Side-chain recognition between a nanobody and a single-stranded DNA-binding protein

The target was a single-stranded DNA-binding protein from Acetobacter, possibly one domain of it. The binder was a nanobody, numbered here sequentially along its chain, as is the target.

Target: MPSVHVLTGHIGKNPEVHTFESGKQKASFSVAVNAGYMKDGEWQDETDWHDVVTFSPELIEKLTANPVKGRLVQVTGPLKPRKYTKQGESSPRTSWETIAFSRASVVFLGGKNTENDGGDNAG

Starting nanobody: QVQLVESGGGSVQAGGSLRLSCAASGYTFDTGDYAWFRQAPGKGDERVAVILLVLGRTNYADSVKGRFTISQDNAKNTVYLQMNSLKPEDTALYYCASKEASPSSRYYANWGQGTQVTVSS

Here is the predicted structure of the unmutated complex.
């Protein structure tokens, strides 16, 4: 892995799961990262959103076993560009995604019940 | 696609209160960020309040701290601005905006048409 992106933040929505014709799956979700800053002596609350994608069956099972919306997580993986063209547009767009390769790439850091957090804190 | 519709504006005497509503209608209520902006005659836009739904944070402009409160009701897909102890300086067109839960959404992408608030002394 030539580079790594580390995120700490809250999952925005429960993951969307897509199943390809081959039967392989992809899960995606967004992570809200605190991007607050000081401006002229005033604190400015702001959110930076980051997209996370995984193709790991073990991680997908972990992410979909229970609702995860709002859970605090740490995500580790490379940051990869993905080019796409939105329907009705002629110019390609770039989406930046953190790729979570394994079950350990997403660790739940806290929440309502850390005892049920599937060993994520060990990773 | 999110459509934002404001309501609750009107005329009130200084010291009074109003509650503005911003309804996200026609489609799914977003989990992103919501803000109230105001534009007074001859002035630029001012973000007076913001609520970060996922991070659970609120923030206010110094000019309204302690008087204005932003809140949400997810069952109604609505964001509110409670405005207390109103001053003539609060007279403005108030409008809401939303920022999507997406890395490409560094700017507010959805804007309402606005509701007028007039505070007379």
């Amino acid at each position: 892995m030539p580079s790594v992106h580390v995120l700490t933040g809250h999952i925005g929505k429960n993951p969307e799961v897509h199943t390809f014709e081959s039967g392989k799956q992809k899960a995606s979700f967004s992570v809200a990262v605190n991007a607050g800053y000081m401006k002229d002596g005033e604190w400015q609350d702001e959110t930076d959103w980051h997209d996370v994608v995984t193709f790991s069956p073990e991680l997908i099972e972990k992410l979909t076993a229970n609702p995860v919306k709002g859970r605090l997580v740490q995500v580790t993986g490379p940051l990869k560009p993905r080019k796409y063209t939105k329907q009705g547009e002629s110019s390609p767009r770039t989406s930046w995604e953190t790729i979570a390769f394994s079950r350990a790439s997403v660790v739940f850091l806290g929440g309502k019940n850390t005892e049920n957090d599937g060993g994520d804190n060990a990773g | 696609q999110v459509q934002l519709v404001e309501s609750g504006g009107g005329s009130v005497q200084a010291g009074g209160s109003l509650r503005l509503s911003c309804a996200a209608s026609g489609y799914t209520f977003d989990t992103g960020d919501y803000a109230w902006f105001r534009q007074a005659p001859g002035k630029g836009d001012e973000r007076v309040a913001v609520i970060l739904l996922v991070l659970g944070r609120t923030n206010y402009a110094d000019s309204v701290k302690g008087r204005f409160t932003i809140s949400q009701d997810n069952a109604k897909n609505t964001v509110y601005l409670q405005m207390n102890s109103l001053k003539p300086e609060d007279t403005a067109l108030y409008y809401c905006a939303s920022k999507e839960a997406s890395p490409s959404s560094r700017y507010y992408a959805n804007w309402g048409q606005g509701t007028q608030v007039t505070v007379s002394s």

The target's site was built mostly from strands. It included an acid-rich stretch from Glu42 to Asp51, containing Trp49, and loops bearing Lys13 and Lys69. Every verdict on binding, like every structure, came from computation rather than measurement. Each step mutated the best design so far, the incumbent, and was judged against it. The starting nanobody had no reliably modelled binding mode.

1. With V50Y in CDR2 and S102R in CDR3, the predicted binding outlook was strongly positive. A defined complex appeared, in which the binder's Tyr50 lay against target Asp45 and hydrogen-bonded to Thr47, something valine's side chain cannot do. Arg102 only grazed target Trp49 and Asp51. The credit could not be divided, and both mutations were carried forward.

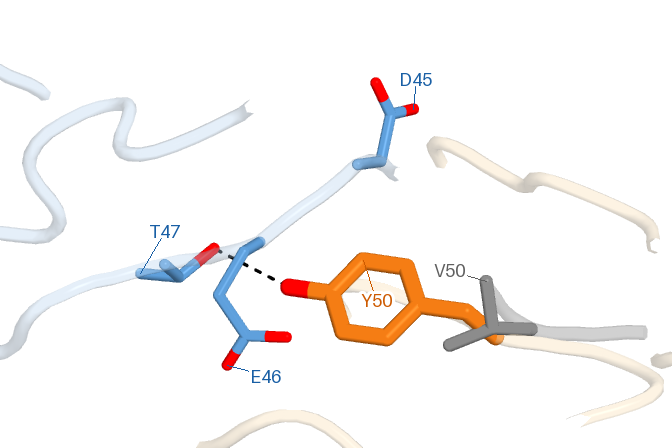
V50Y beside target Asp45, Glu46 and Thr47, with the old side chain in gray, the new one in orange and target residues in blue. These views use one predicted model apiece and draw its polar contacts as dashes; the discussion ignores those that don't recur across predictions.

2. For K99R and R102G, both in CDR3, predicted binding was much lower. The binder's Lys99 had formed a salt bridge with target Glu46 and a hydrogen bond to the Thr47 backbone; the variant could not be docked convincingly. Arginine's broader tip may have fitted poorly, or glycine may have loosened the loop. The incumbent stayed.

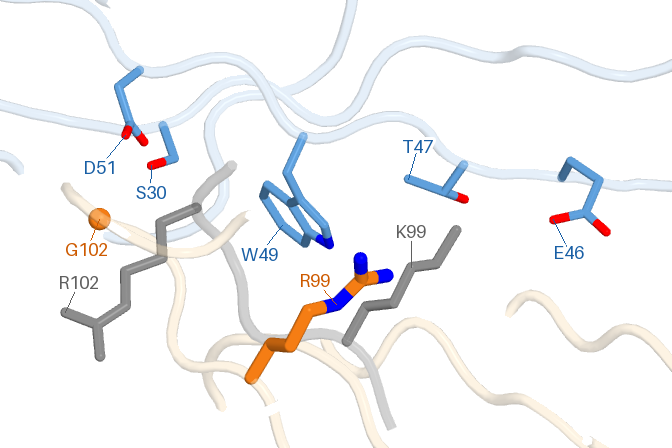
K99R and R102G with target Ser30, Glu46, Thr47, Trp49 and Asp51.

3. Computation for Y27R and D30E in CDR1 gave essentially unaltered binding. The binder's Glu30 kept the salt bridge that Asp30 had made with target Lys69. Tyr27 had lacked any lasting contact, and Arg27 brought a positive charge near target Lys13 without evident net cost. Neither mutation was kept.

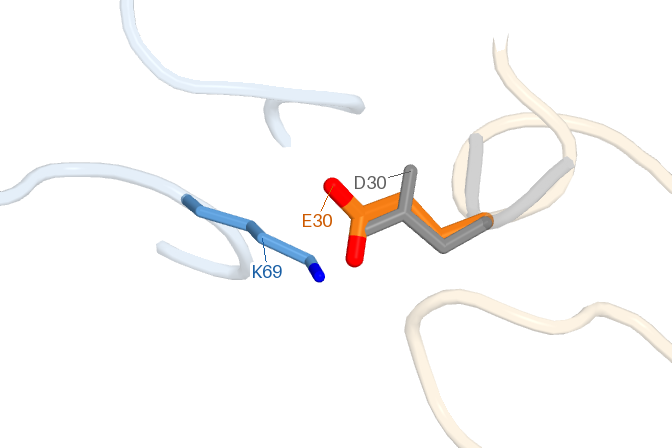
D30E with target Lys69.

4. Together, G32H and D33I in CDR1 and A101M in CDR3 made the binder far worse in predicted binding. All three original residues had met target Trp49: Gly32 lightly, Asp33 through a hydrogen bond and Ala101 by packing. No reliable complex remained. Crowding around the indole and loss of the hydrogen bond were both plausible causes, and the set was discarded.

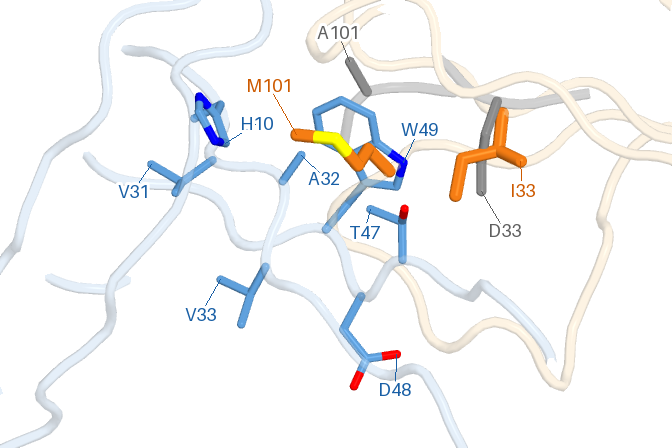
A101M and D33I, overlaid on the earlier design's pose, near target Ala32, Thr47, Asp48 and Trp49.

5. Y50A in CDR2, with R102Y and Y108G in CDR3, was expected to leave the binder much inferior to the incumbent. The model no longer settled on a binding mode. Alanine removed the ring and hydroxyl that had engaged target Asp45 and Thr47, an obvious suspect. The binder's Arg102 and Tyr108 had made only glancing contacts, the latter with target Glu46, but their replacement could also have mattered. None was kept.

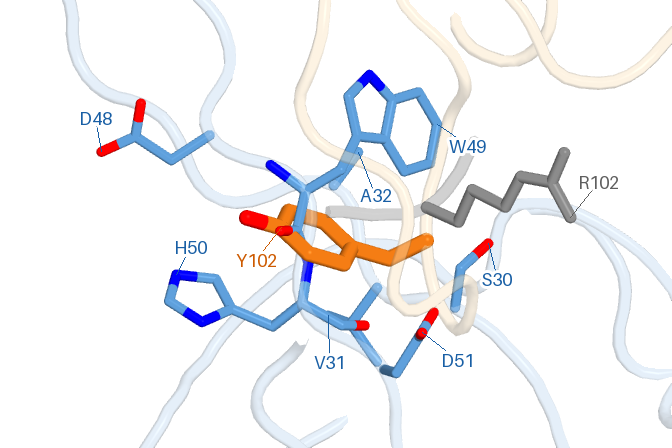
R102Y, overlaid on the earlier design's pose, near target Ser30, Trp49, His50 and Asp51.

6. Following D33E in CDR1 and Y50F in CDR2, predicted affinity decreased sharply. Both mutations were conservative, yet no dependable complex formed. Phenylalanine lacked the hydroxyl for bonding to target Thr47. The longer glutamate may have disturbed the hydrogen bond to target Trp49, or pressed closer to Glu46, whose like charge already lay near the binder's Asp33. The pair was dropped.

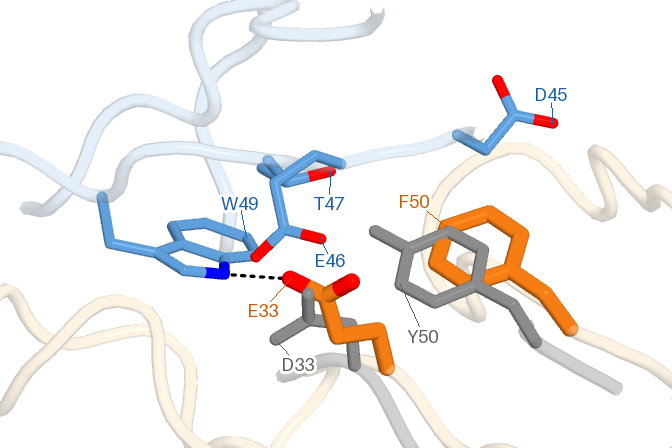
D33E and Y50F with target Asp45, Glu46, Thr47 and Trp49.

7. For P103H in CDR3, the modelled outlook was positive. The binder's Pro103 had rested against target His50 and Asp51. Histidine kept the His50 contact and added a main-chain hydrogen bond with target Trp49. Proline has no amide hydrogen and restricts the backbone, so its removal probably helped the loop pair with the target strand. This variant became the incumbent.

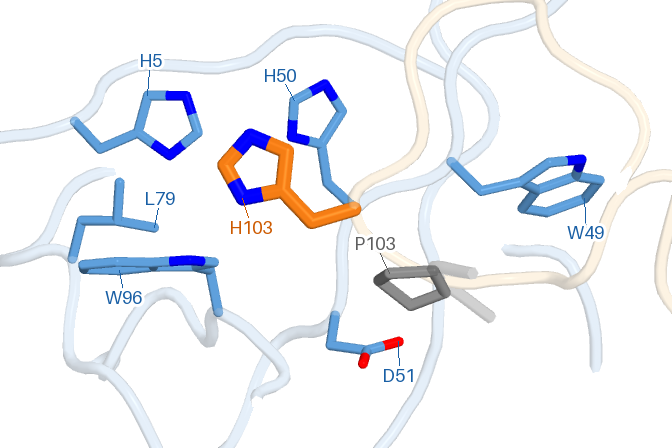
P103H with target Trp49, His50, Asp51 and Trp96.

8. For T31D in CDR1, with A101P and R106K in CDR3, predicted binding was higher. The binder's Thr31 had touched target Trp49, whereas Asp31 lay against Gly12 and Lys13 and hydrogen-bonded to the Lys13 backbone. Pro101 preserved alanine's Trp49 packing and backbone bond to target Ser30, perhaps while stiffening the loop. Lys106 sat more fully against target Asp48 than arginine had. All three were carried forward, their separate shares unknown.

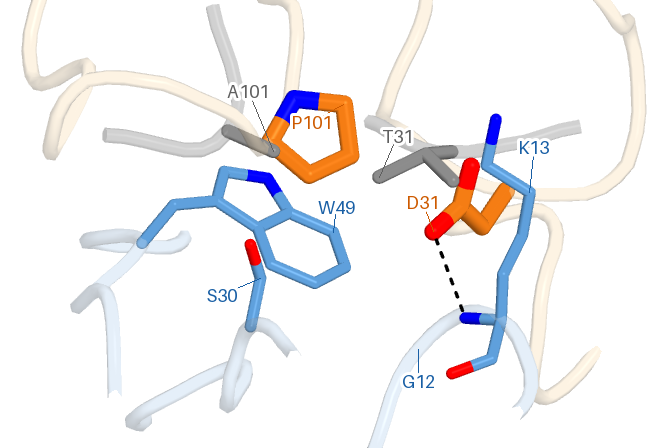
T31D and A101P with target Gly12, Lys13, Ser30 and Trp49.

9. Computation for R57Y in CDR2 and K99L in CDR3 indicated much weaker binding. The binder's Arg57 had hydrogen-bonded to target Asn34 and formed a salt bridge with Asp45, while Lys99 had paired with Glu46. The variant had no credible placement, probably because two positive charges facing the acidic stretch were removed at once. The incumbent stood.

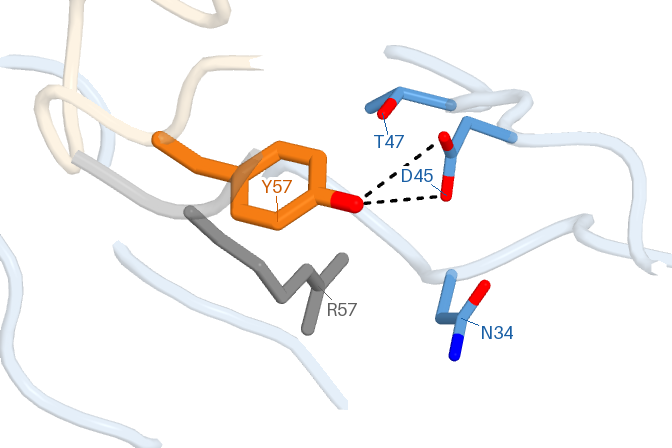
R57Y with target Asn34, Asp45 and Thr47.

10. D31R in CDR1 was predicted to make the binder bind far worse. Arginine touched target Lys13 and Trp49 but lost the Gly12 contact and the bond to the Lys13 backbone. Although the binder's Leu52 gained contact with target Thr47, CDR3 lost hydrogen bonds to Trp49, Asp51 and Trp96. A long cation beside a lysine apparently unsettled the wider interface, and it was rejected.

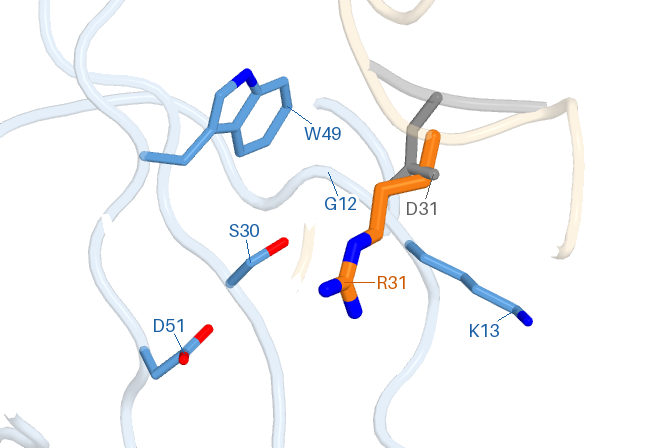
D31R with target Gly12, Lys13, Ser30, Trp49 and Asp51.

11. Y108K in CDR3 left the binder much inferior to the incumbent in the model. The tyrosine had only brushed target Glu46, and lysine found no stable partner despite that nearby acid. The binder shifted: Asp30 gained packing against target Lys69, but Asp31 lost its bond to Lys13 and Leu52 left Ala32. The tyrosine's own contacts did not explain so large a loss; it may have supported the loop's shape, and it was retained.

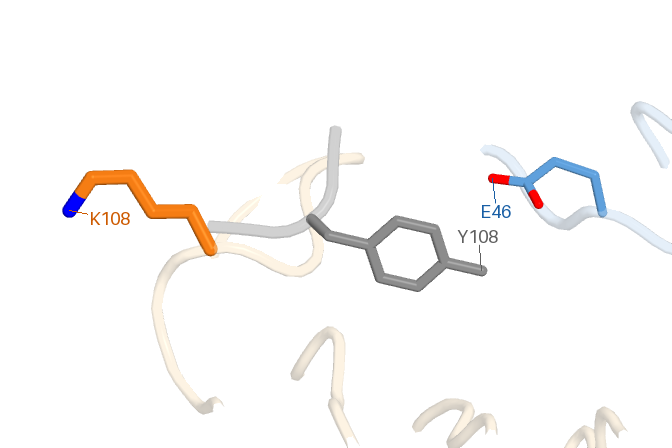
Y108K with target Glu46.

12. Following L52F in CDR2, predicted affinity decreased. Phenylalanine kept leucine's contacts with target Ala32 and Trp49 and also reached Thr47, as did the binder's Asp33. However, Tyr50 lost its hydrogen bond to Thr47, and the binder's Val54 left target Gly12 and Lys69. The larger ring seemed to gain contact at its neighbours' expense, so leucine stayed.

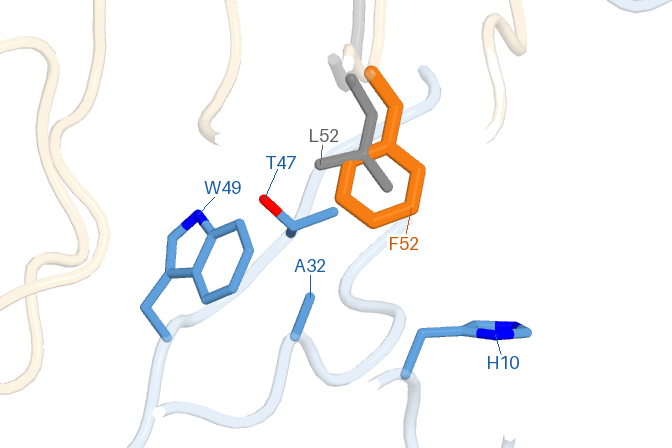
L52F with target His10, Ala32, Thr47 and Trp49.

13. For L52H, the computed outlook was strongly negative. Where the binder's leucine had fitted against target Ala32 and Trp49, histidine yielded no trustworthy complex. Taken with phenylalanine, this suggested that a flat ring suited the spot poorly, and a polar ring even less. The mutation was discarded.

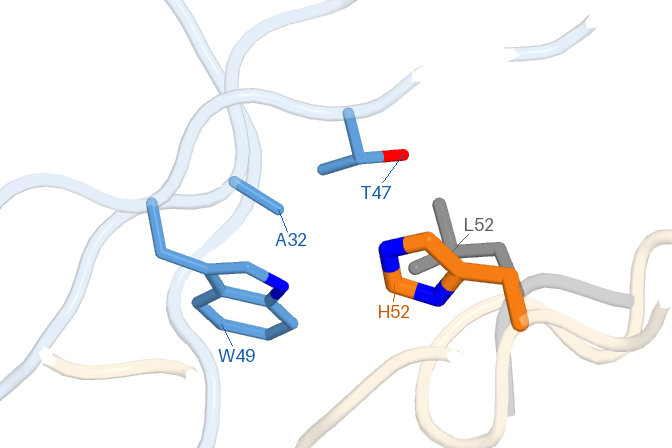
L52H with target Ala32, Thr47 and Trp49.

14. For D31E and G32M in CDR1, with R102K in CDR3, predicted binding was lower. The binder's Glu31 still lay against target Gly12 and Lys13 but lacked aspartate's backbone hydrogen bond, possibly because of its extra length. Met32 touched target Trp49 as lightly as glycine had, and Lys102 kept a faint contact with Asp51 but none with Ser30. A new bond from the binder's Asn59 to the target's Trp43 backbone did not compensate, and the incumbent remained.

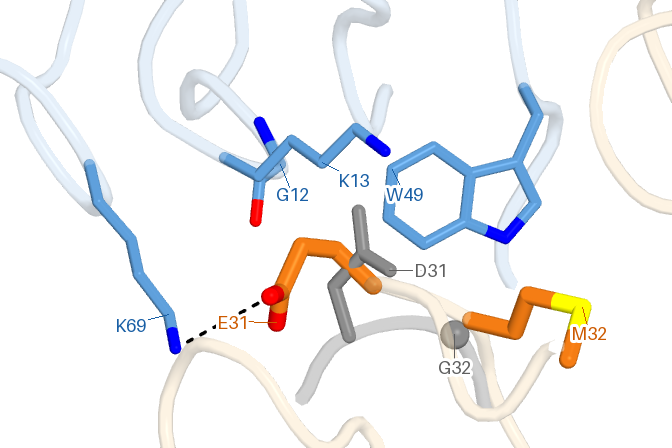
D31E and G32M with target Gly12, Lys13, Trp49 and Lys69.

15. Computation for T28D in CDR1 and R57Y in CDR2 gave much weaker binding, with no well-defined complex. The binder's Thr28 had only skimmed target Lys13, whereas Arg57 had bonded to Asn34 and Asp45. The loss of arginine, shared with step 9, was the likelier cause, although it was never tested alone. Neither mutation was adopted.

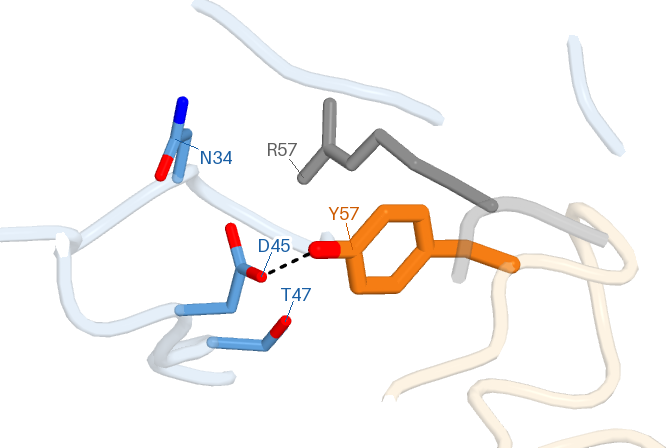
R57Y beside target Asn34, Asp45 and Thr47.

The best design was that of step 8, carrying T31D, V50Y, A101P, S102R, P103H and R106K. It had a confidently modelled interface and was predicted to bind far better than the start.

Final nanobody: QVQLVESGGGSVQAGGSLRLSCAASGYTFDDGDYAWFRQAPGKGDERVAYILLVLGRTNYADSVKGRFTISQDNAKNTVYLQMNSLKPEDTALYYCASKEPRHSSKYYANWGQGTQVTVSS

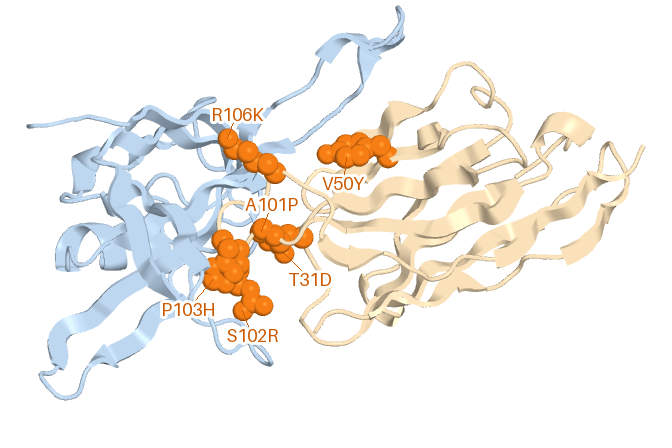
The final complex, with the target in pale blue, the binder in pale orange and side chains that differ from the start as orange spheres.

The predictions favored a binder that met the target's acidic stretch with positive and hydrogen-bonding side chains: Arg57 at Asp45, Lys99 and framework Arg47 at Glu46, Lys106 at Asp48 and Tyr50 at Thr47. Around target Trp49 they favored compact residues, with aliphatic Leu52 and Pro101 for packing and Asp33 for a hydrogen bond. The target's basic loops suited acids, Asp31 at Lys13 and either acid at binder position 30 near Lys69. In CDR3, His103 and Ser105 supplied backbone bonds to target Asp51 and Trp49, and Ser104 bonded to the Trp96 backbone. Several of these preferences rested on grouped mutations or on contacts alone.

Single mutations argued against arginine at binder position 31, phenylalanine or histidine at 52, proline at 103 and lysine in place of Tyr108, however slight that tyrosine's contact. Grouped mutations also counselled against replacing the binder's Asp33, Tyr50, Arg57 or Lys99, even with similar residues.